Mutating a nanobody against an ABM domain-containing protein

A methionine on a strand, keeping company with the leucines and phenylalanines of nearby helices, is the most distinctive residue of this site. The target is a bacterial ABM domain-containing protein, and the binder is a nanobody of 116 residues. Every structure and every effect on binding here is computed, not measured.

Target sequence: MKWLEVIKLRSAGKDSPLLEELLLSIDKFNQRGLVEMKTFHHSALESDWSIHLHWESERPQQNGSSFGLRLAQAFKEFGLVDHSIWIEEEK

Starting nanobody: QVQLQESGGGLVQAGGSLRLSCVASGRSISRDVVVWFRQAPGKERKFVAAITLKRIRYAESVKGRFTISRDNAKNTVHLQMNSLKPEDTAVYYCHSFSWRFAEGYWGKGTQVTVSS

Folding the sequences together gives this model.
């Protein structure tokens, strides 16, 4: 089953250089079931970022992967964090 | 479980040099994003230098004077600071982040004071 885990961050602005270095230097490390990890900045809002985790596995029962939950928690020091799970529509 | 300890700060005359170390324990930081920051009294924390697996970056104010490097055998990241100026006076902090573990840690800081 394919599913997407999204972590959105709106930075408070105090640690922007640290956040930028983290998001520009993703080390894709193989996690079981993680196919891809990509980082995006908002097209217009400089304070807004999004991290997409593409999974191929069973659907998590805890509203996210253990990795995604830790990542979301780690980013709370930078600002407002939204963590969501998306299921791919199959045809 | 990961602890970072900065060392190598102190008092130095303008034009002098210092070598800062950020030593990690608890796990390897060889694949981490490691960033040096500095904070002068009453000012915001400012980026100094970063080292990752892919690149090294410097703040414009320190290019050509500071060199960041990694010693994986000692689980350490260094900041060599040459041609020091009074405006380099600050507490220097390292931060190390692992994408593998989704964890980041701050060191406690080391004071650098450059007298004119």
């Amino acid at each position: 089953m394919k599913w997407l885990e999204v972590i959105k961050l709106r930075s408070a602005g105090k640690d922007s250089p640290l956040l930028e270095e983290l998001l520009l230097s993703i080390d894709k490390f193989n996690q079981r079931g993680l196919v891809e990890m990509k980082t995006f900045h908002h097209s217009a809002l400089e304070s807004d970022w999004s991290i997409h985790l593409h999974w191929e596995s069973e659907r998590p029962q805890q509203n996210g992967s253990s990795f995604g939950l830790r990542l979301a928690q780690a980013f709370k020091e930078f600002g407002l964090v939204d963590h969501s799970i998306w299921i791919e529509e199959e045809k | 479980q990961v602890q970072l300890q900065e060392s190598g700060g102190g008092l130095v005359q303008a034009g002098g040099s210092l070598r800062l170390s950020c030593v990690a324990s608890g796990r390897s930081i060889s694949r981490d994003v490691v960033v040096w920051f500095r904070q002068a009294p009453g000012k915001e924390r400012k980026f100094v230098a970063a080292i990752t697996l892919k690149r090294i970056r410097y703040a414009e104010s320190v290019k050509g004077r500071f060199t960041i490097s990694r010693d994986n055998a000692k689980n350490t990241v260094h900041l060599q600071m040459n041609s020091l100026k009074p405006e380099d006076t600050a507490v220097y902090y390292c931060h190390s982040f692992s994408w593998r573990f989704a964890e980041g840690y701050w060191g406690k800081g080391t004071q650098v004071t450059v007298s004119s």

Numbering runs sequentially along each chain, without an antibody scheme. Each round mutates the nanobody and compares the variant with the working design, the best so far, which changes only when a mutation improves on it.

We begin in CDR2. What is the predicted binding consequence of T52V? Result: decline. Valine touches target Ser25 as threonine does, but Trp99 in CDR3 loses its hydrogen bond to the backbone of target Leu22. The side chains are similar in shape, so the missing hydroxyl may matter.

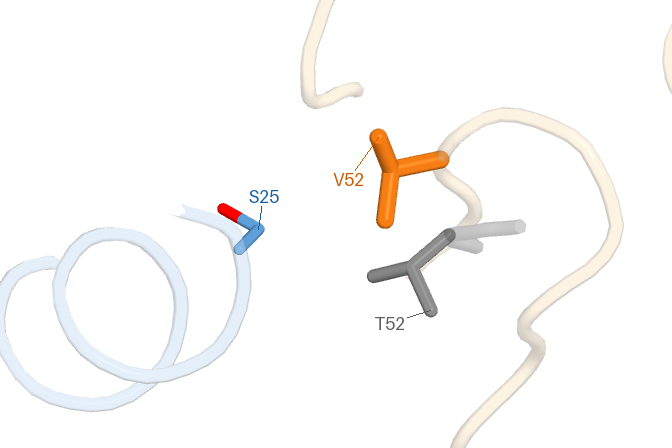
T52V beside target Ser25, with the old side chain gray, the new one orange and target residues blue. Each close-up shows one of several predicted models, with close polar atoms joined by dashes; a bond that most other predictions lack is treated as absent in the text.

What is the expected affinity change for F97L, in CDR3? Result: a large decrease. Phe97 rests against target Leu22, whereas the leucine variant cannot be placed with confidence. Its contacts are therefore uncertain, though the ring may provide support that a smaller side chain cannot.

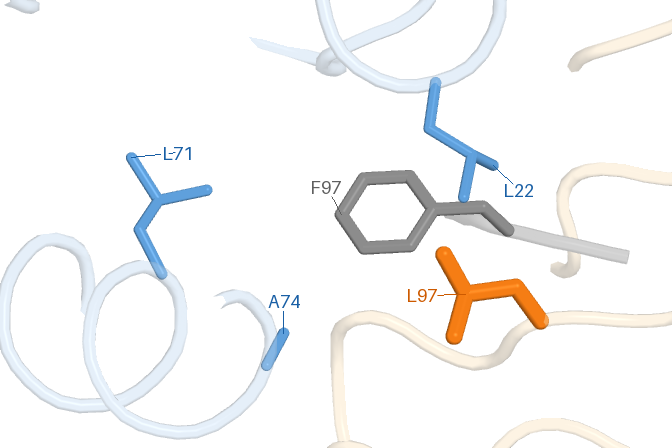
F97L with target Leu22, Leu71 and Ala74.

Does W99M, also in CDR3, give tighter, looser or the same predicted binding? Result: much looser. Trp99 lies among target Leu22, Leu23, Ile26, Met37, Leu71 and Phe75, and hydrogen-bonds to the backbone at Leu22 and Ser25. Methionine reaches only Ile26 and Phe29. A thin, flexible chain apparently cannot replace a broad ring system with a hydrogen-bond donor.

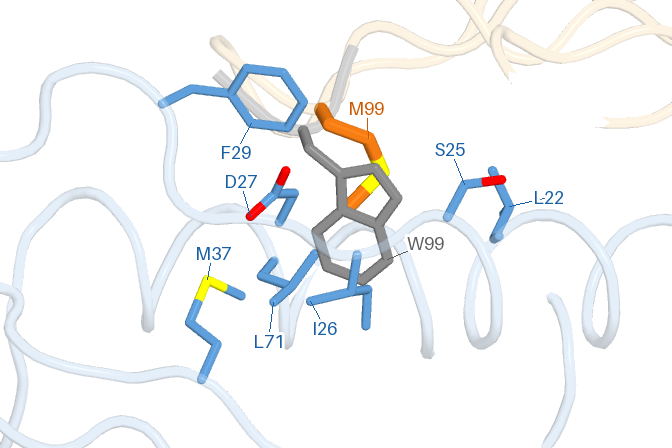
W99M among target Leu22, Ile26, Phe29, Met37 and Leu71.

How would you describe the modelled effect of L53F, in CDR2? Result: essentially none. Leucine and phenylalanine both merely graze target Asp27, so the larger ring finds no new surface to cover.

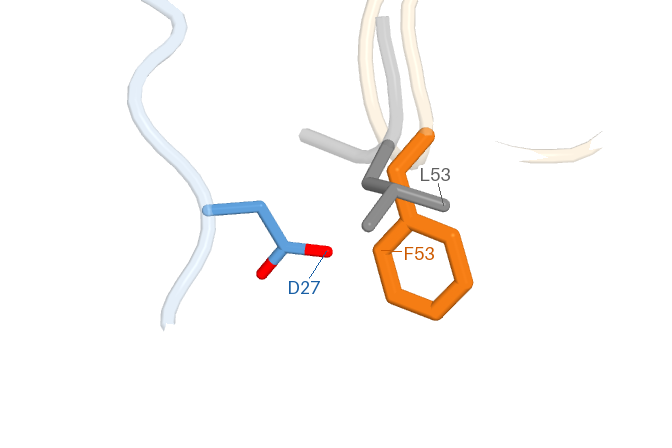
L53F near target Asp27.

What should we expect of affinity with R57S, in CDR2? Result: no predicted change to speak of. Arg57 forms a salt bridge with target Glu21, and serine offers a hydrogen bond instead. The nanobody's Arg55 still pairs with that glutamate, which may cushion the loss.

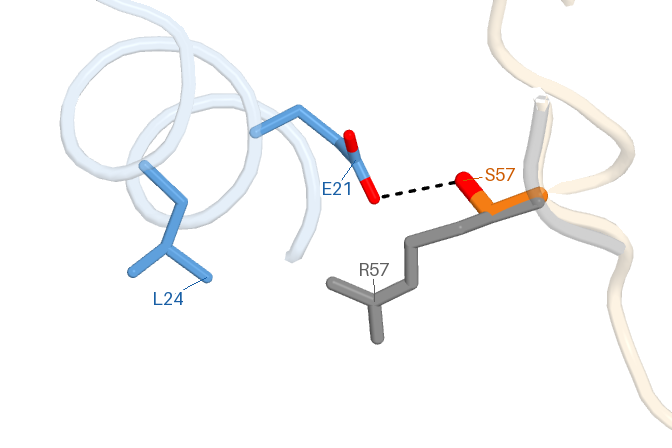
R57S with target Glu21 and Leu24.

Your verdict on H95F, at the base of CDR3: tighter, looser or the same? Result: tighter, by prediction. Histidine touches target Leu18, while phenylalanine reaches Phe78 as well, and a nonpolar ring plausibly suits these oily neighbours better. Elsewhere, Arg57 gains a salt bridge with target Glu20. H95F enters the working design.

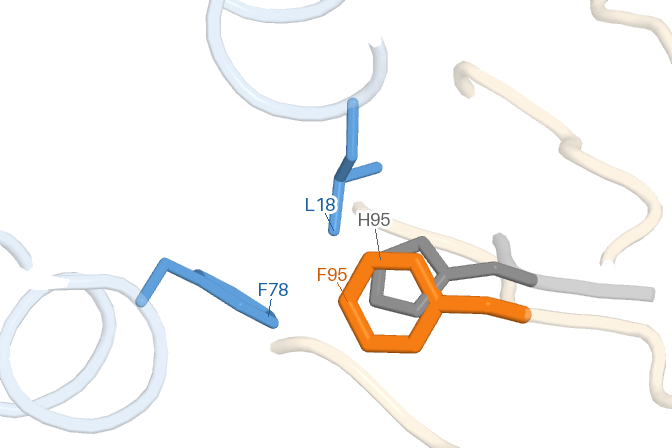
H95F with target Leu18 and Phe78.

What is the computed consequence of L53I for binding? Result: little or none. In the working design, Leu53 now leans on target Asp27, and isoleucine does the same with no other contact changing.

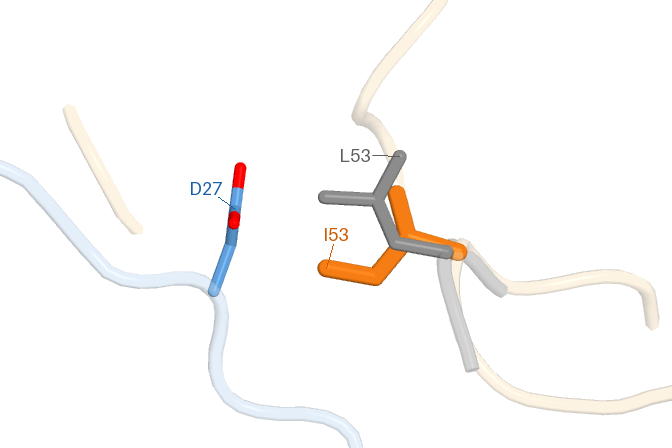
L53I next to target Asp27.

And the expected affinity change for L53H? Result: nothing appreciable. Histidine keeps the contact with target Asp27 and adds Ser25, but forms no hydrogen bond with either. An added contact need not mean added affinity.

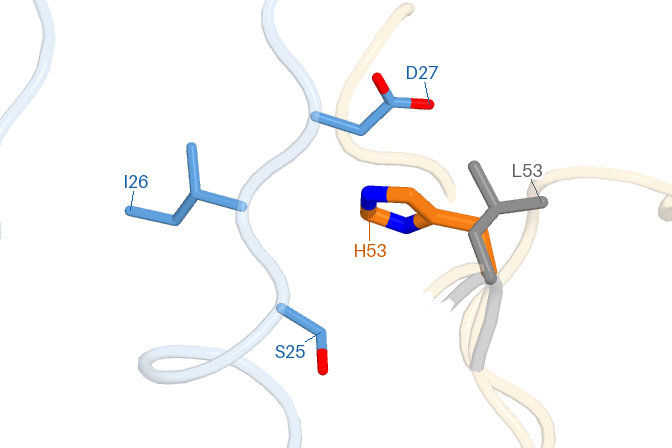
L53H with target Ser25, Ile26 and Asp27.

Is V33P, in CDR1, predicted to tighten binding, loosen it or leave it alone? Result: it tightens. Proline keeps valine's contact with target Leu22 and extends to Ser25, while Phe95 also comes against Leu22. Proline restricts the backbone, which may steady the loop in a useful shape. The working design becomes V33P/H95F.

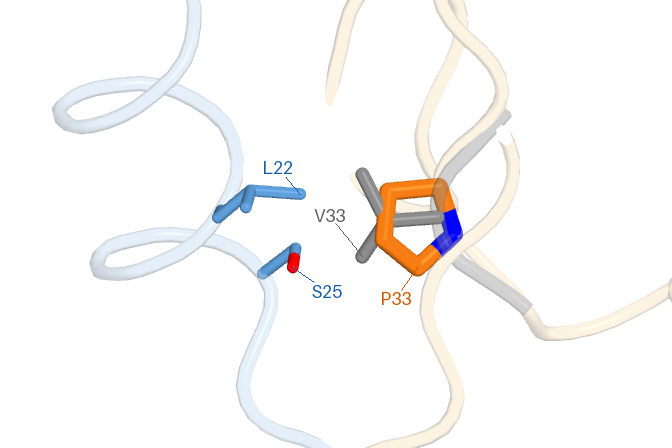
V33P with target Leu22 and Ser25.

With Pro33 in place, what does L53I do to modelled binding? Result: improvement. Isoleucine now touches target Ser25 as well as Asp27, and neighbouring Lys54 also reaches Ser25, although the new contacts of Pro33 and Phe95 lapse. The same mutation was neutral earlier, so its benefit seems to depend on the proline. The working design becomes V33P/L53I/H95F.

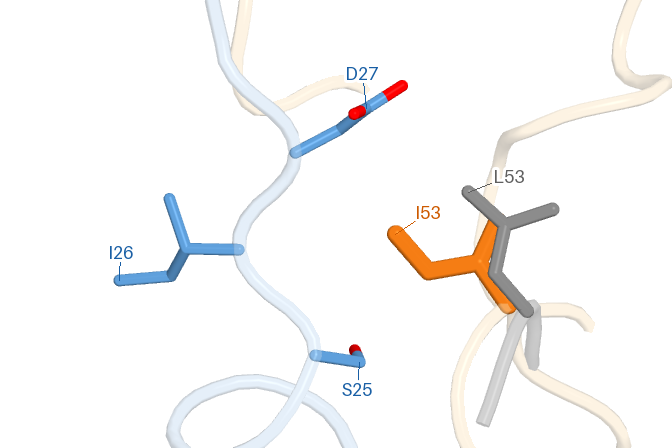
L53I with target Ser25, Ile26 and Asp27.

Which way is affinity expected to move with R31E, in CDR1? Result: down. Arg31 forms a salt bridge with target Asp27, whereas glutamate finds no lasting partner. Reversing the charge removes an attraction and probably adds repulsion.

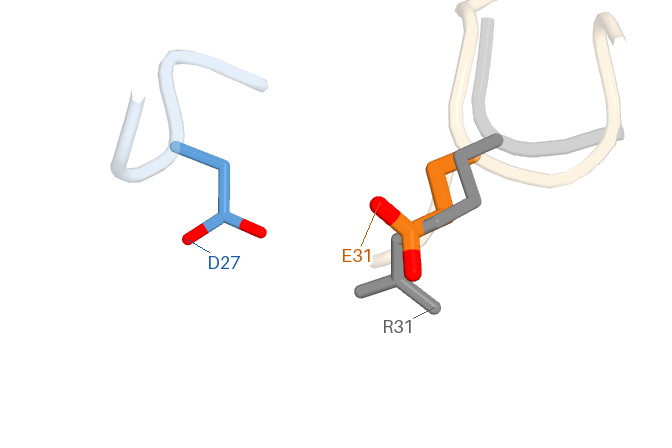
R31E near target Asp27.

Give a verdict on R55A, in CDR2: tighter, looser or the same? Result: much looser, as modelled. The salt bridge with target Glu21 disappears, and alanine hardly reaches that residue. A new bridge from framework Arg45 to target Glu77 does not make up for it. Set beside R57S, this suggests that Arg55 is the more important partner for Glu21.

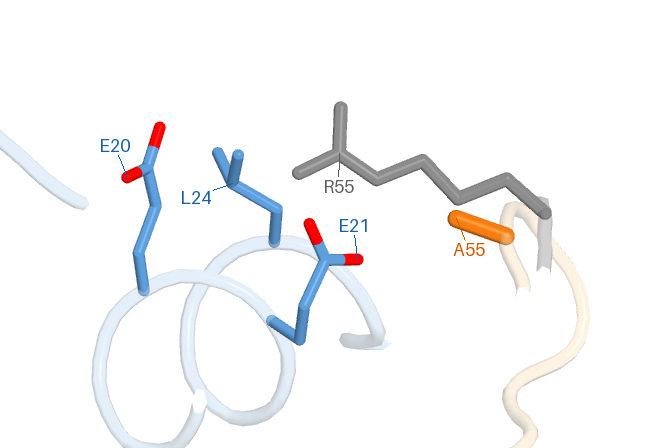
R55A with target Glu20, Glu21 and Leu24.

What is the predicted consequence of the reversion F95H? Result: decline. Histidine keeps target Phe78 but lets go of Leu18, and Ile53 and Lys54 lose target Ser25. Again, phenylalanine seems better able to span the two hydrophobic residues.

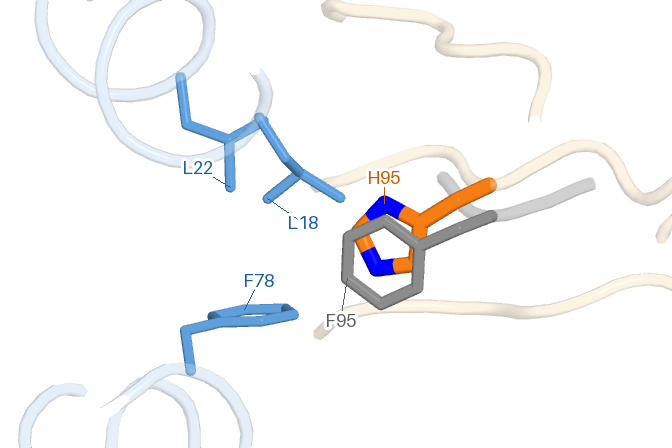
F95H with target Leu18, Leu22 and Phe78.

What affinity change do you expect from F101Y, in CDR3? Result: none of note is predicted. Either residue hydrogen-bonds to target Arg70 through its own backbone, a contact that an extra ring hydroxyl leaves intact.

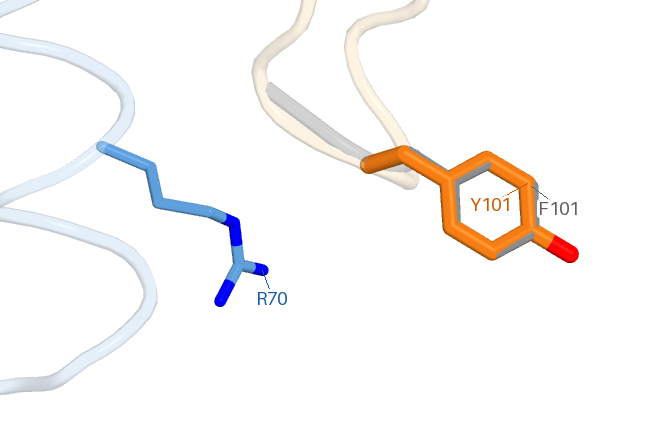
F101Y beside target Arg70.

Tighter, looser or the same for F95Q? Result: far looser, in the prediction. Glutamine retains target Leu18 but loses Phe78, and framework Arg45 loses its salt bridge with target Asp15. A flexible, polar amide appears to fit this hydrophobic patch even less well than histidine.

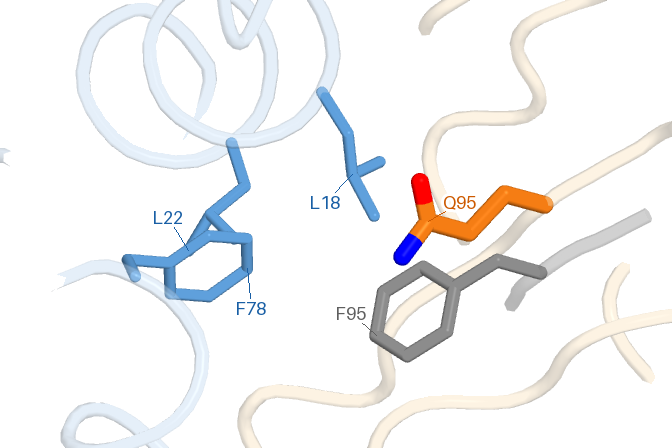
F95Q with target Leu18, Leu22 and Phe78.

Can you sum up the computed effect of T52N? Result: decline. Thr52 now touches target Glu21 and Ser25. Asparagine keeps Ser25 and hydrogen-bonds to Glu21, yet Ile53 and Lys54 slip off Ser25. Since valine also falls short, the position may need both threonine's compact branching and its hydroxyl.

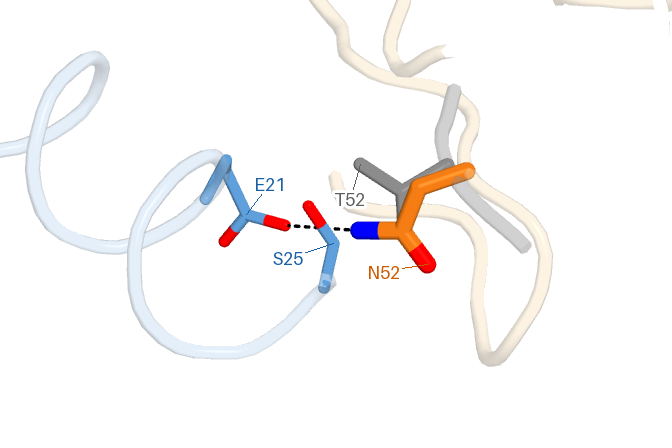
T52N with target Glu21 and Ser25.

What is the expected affinity change for F97Y? Result: a large decrease. Phe97 now nestles among target Leu22, Leu71 and Phe75. Tyrosine keeps Leu22 but trades the others for Phe78, and the nanobody shifts on the target. With leucine also faring badly, the likely requirement is an aromatic ring without a polar tip.

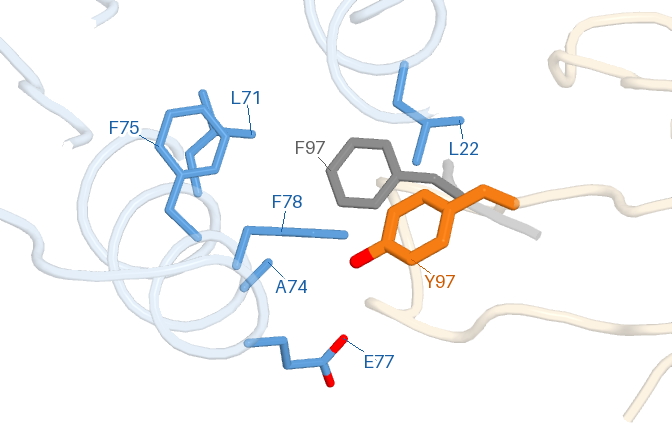
F97Y with target Leu22, Leu71, Phe75 and Phe78.

What verdict do the predictions give on A102V, in CDR3? Result: much looser. Valine touches target Phe67, Arg70 and Leu71 just as alanine does, so its own contacts do not explain the drop. Phe97 loses target Leu71, however, hinting that the extra bulk crowds a snug fit.

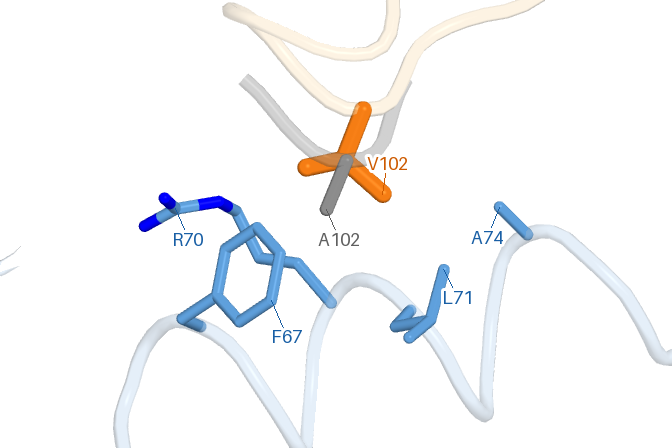
A102V with target Phe67, Arg70 and Leu71.

How does modelled binding respond to W99F? Result: a steep decline. Phenylalanine keeps target Leu22, Ile26, Phe29 and Leu71, but loses Leu23, Met37, Ile51, Phe75 and the hydrogen bond to the Leu22 backbone. As with methionine, the replacement seems to lack both the reach of tryptophan and its ring NH.

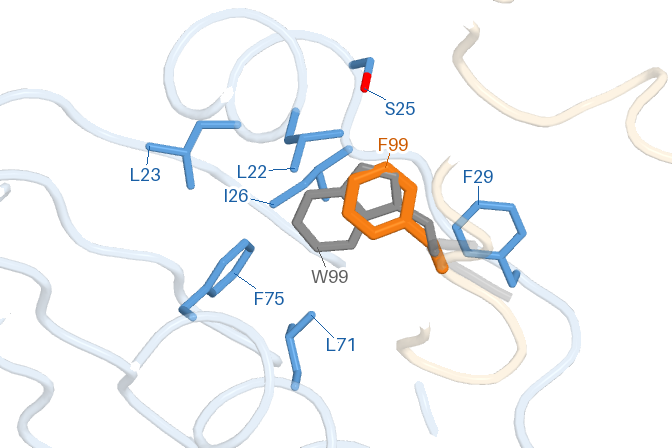
W99F among target Leu22, Leu23, Ile26, Phe29, Leu71 and Phe75.

The best design overall is V33P/L53I/H95F. It is predicted to bind far better than the starting nanobody, and its interface is modelled with confidence.

Final nanobody: QVQLQESGGGLVQAGGSLRLSCVASGRSISRDPVVWFRQAPGKERKFVAAITIKRIRYAESVKGRFTISRDNAKNTVHLQMNSLKPEDTAVYYCFSFSWRFAEGYWGKGTQVTVSS

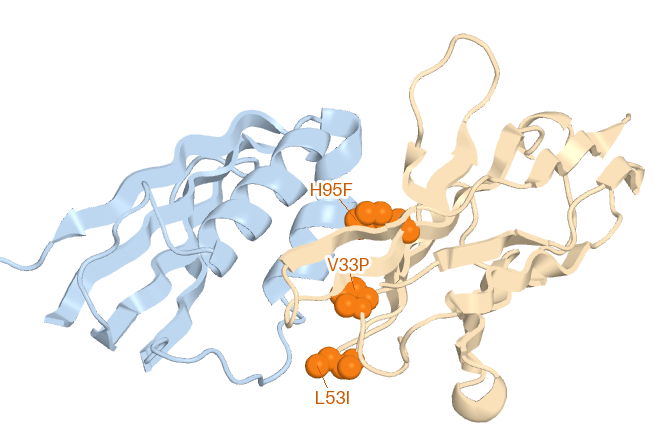
The final complex, with the target pale blue, the nanobody pale orange and the V33P/L53I/H95F side chains as orange spheres.

So what does this target want from a binder? The predictions favor a hydrophobic core supplied by CDR3. Tryptophan at 99 fills the pocket running from target Leu22 to Met37 and Phe75 while bonding to the backbone. Phenylalanine at 97 covers Leu22, Leu71 and Phe75, phenylalanine at 95 spans Leu18 and Phe78, and a small alanine at 102 fits against Phe67, Arg70 and Leu71.

Around that core, they favor arginine at 55 for target Glu21 and at 31 for Asp27, threonine at 52, and proline at 33 together with isoleucine at 53. Positions 57 and 101 tolerate the substitutions tried. The changes to avoid, by these predictions, are smaller side chains at 97 or 99, polar groups at 95 or 97, added bulk at 102, valine or asparagine at 52, and removing or reversing the positive charge at 55 or 31.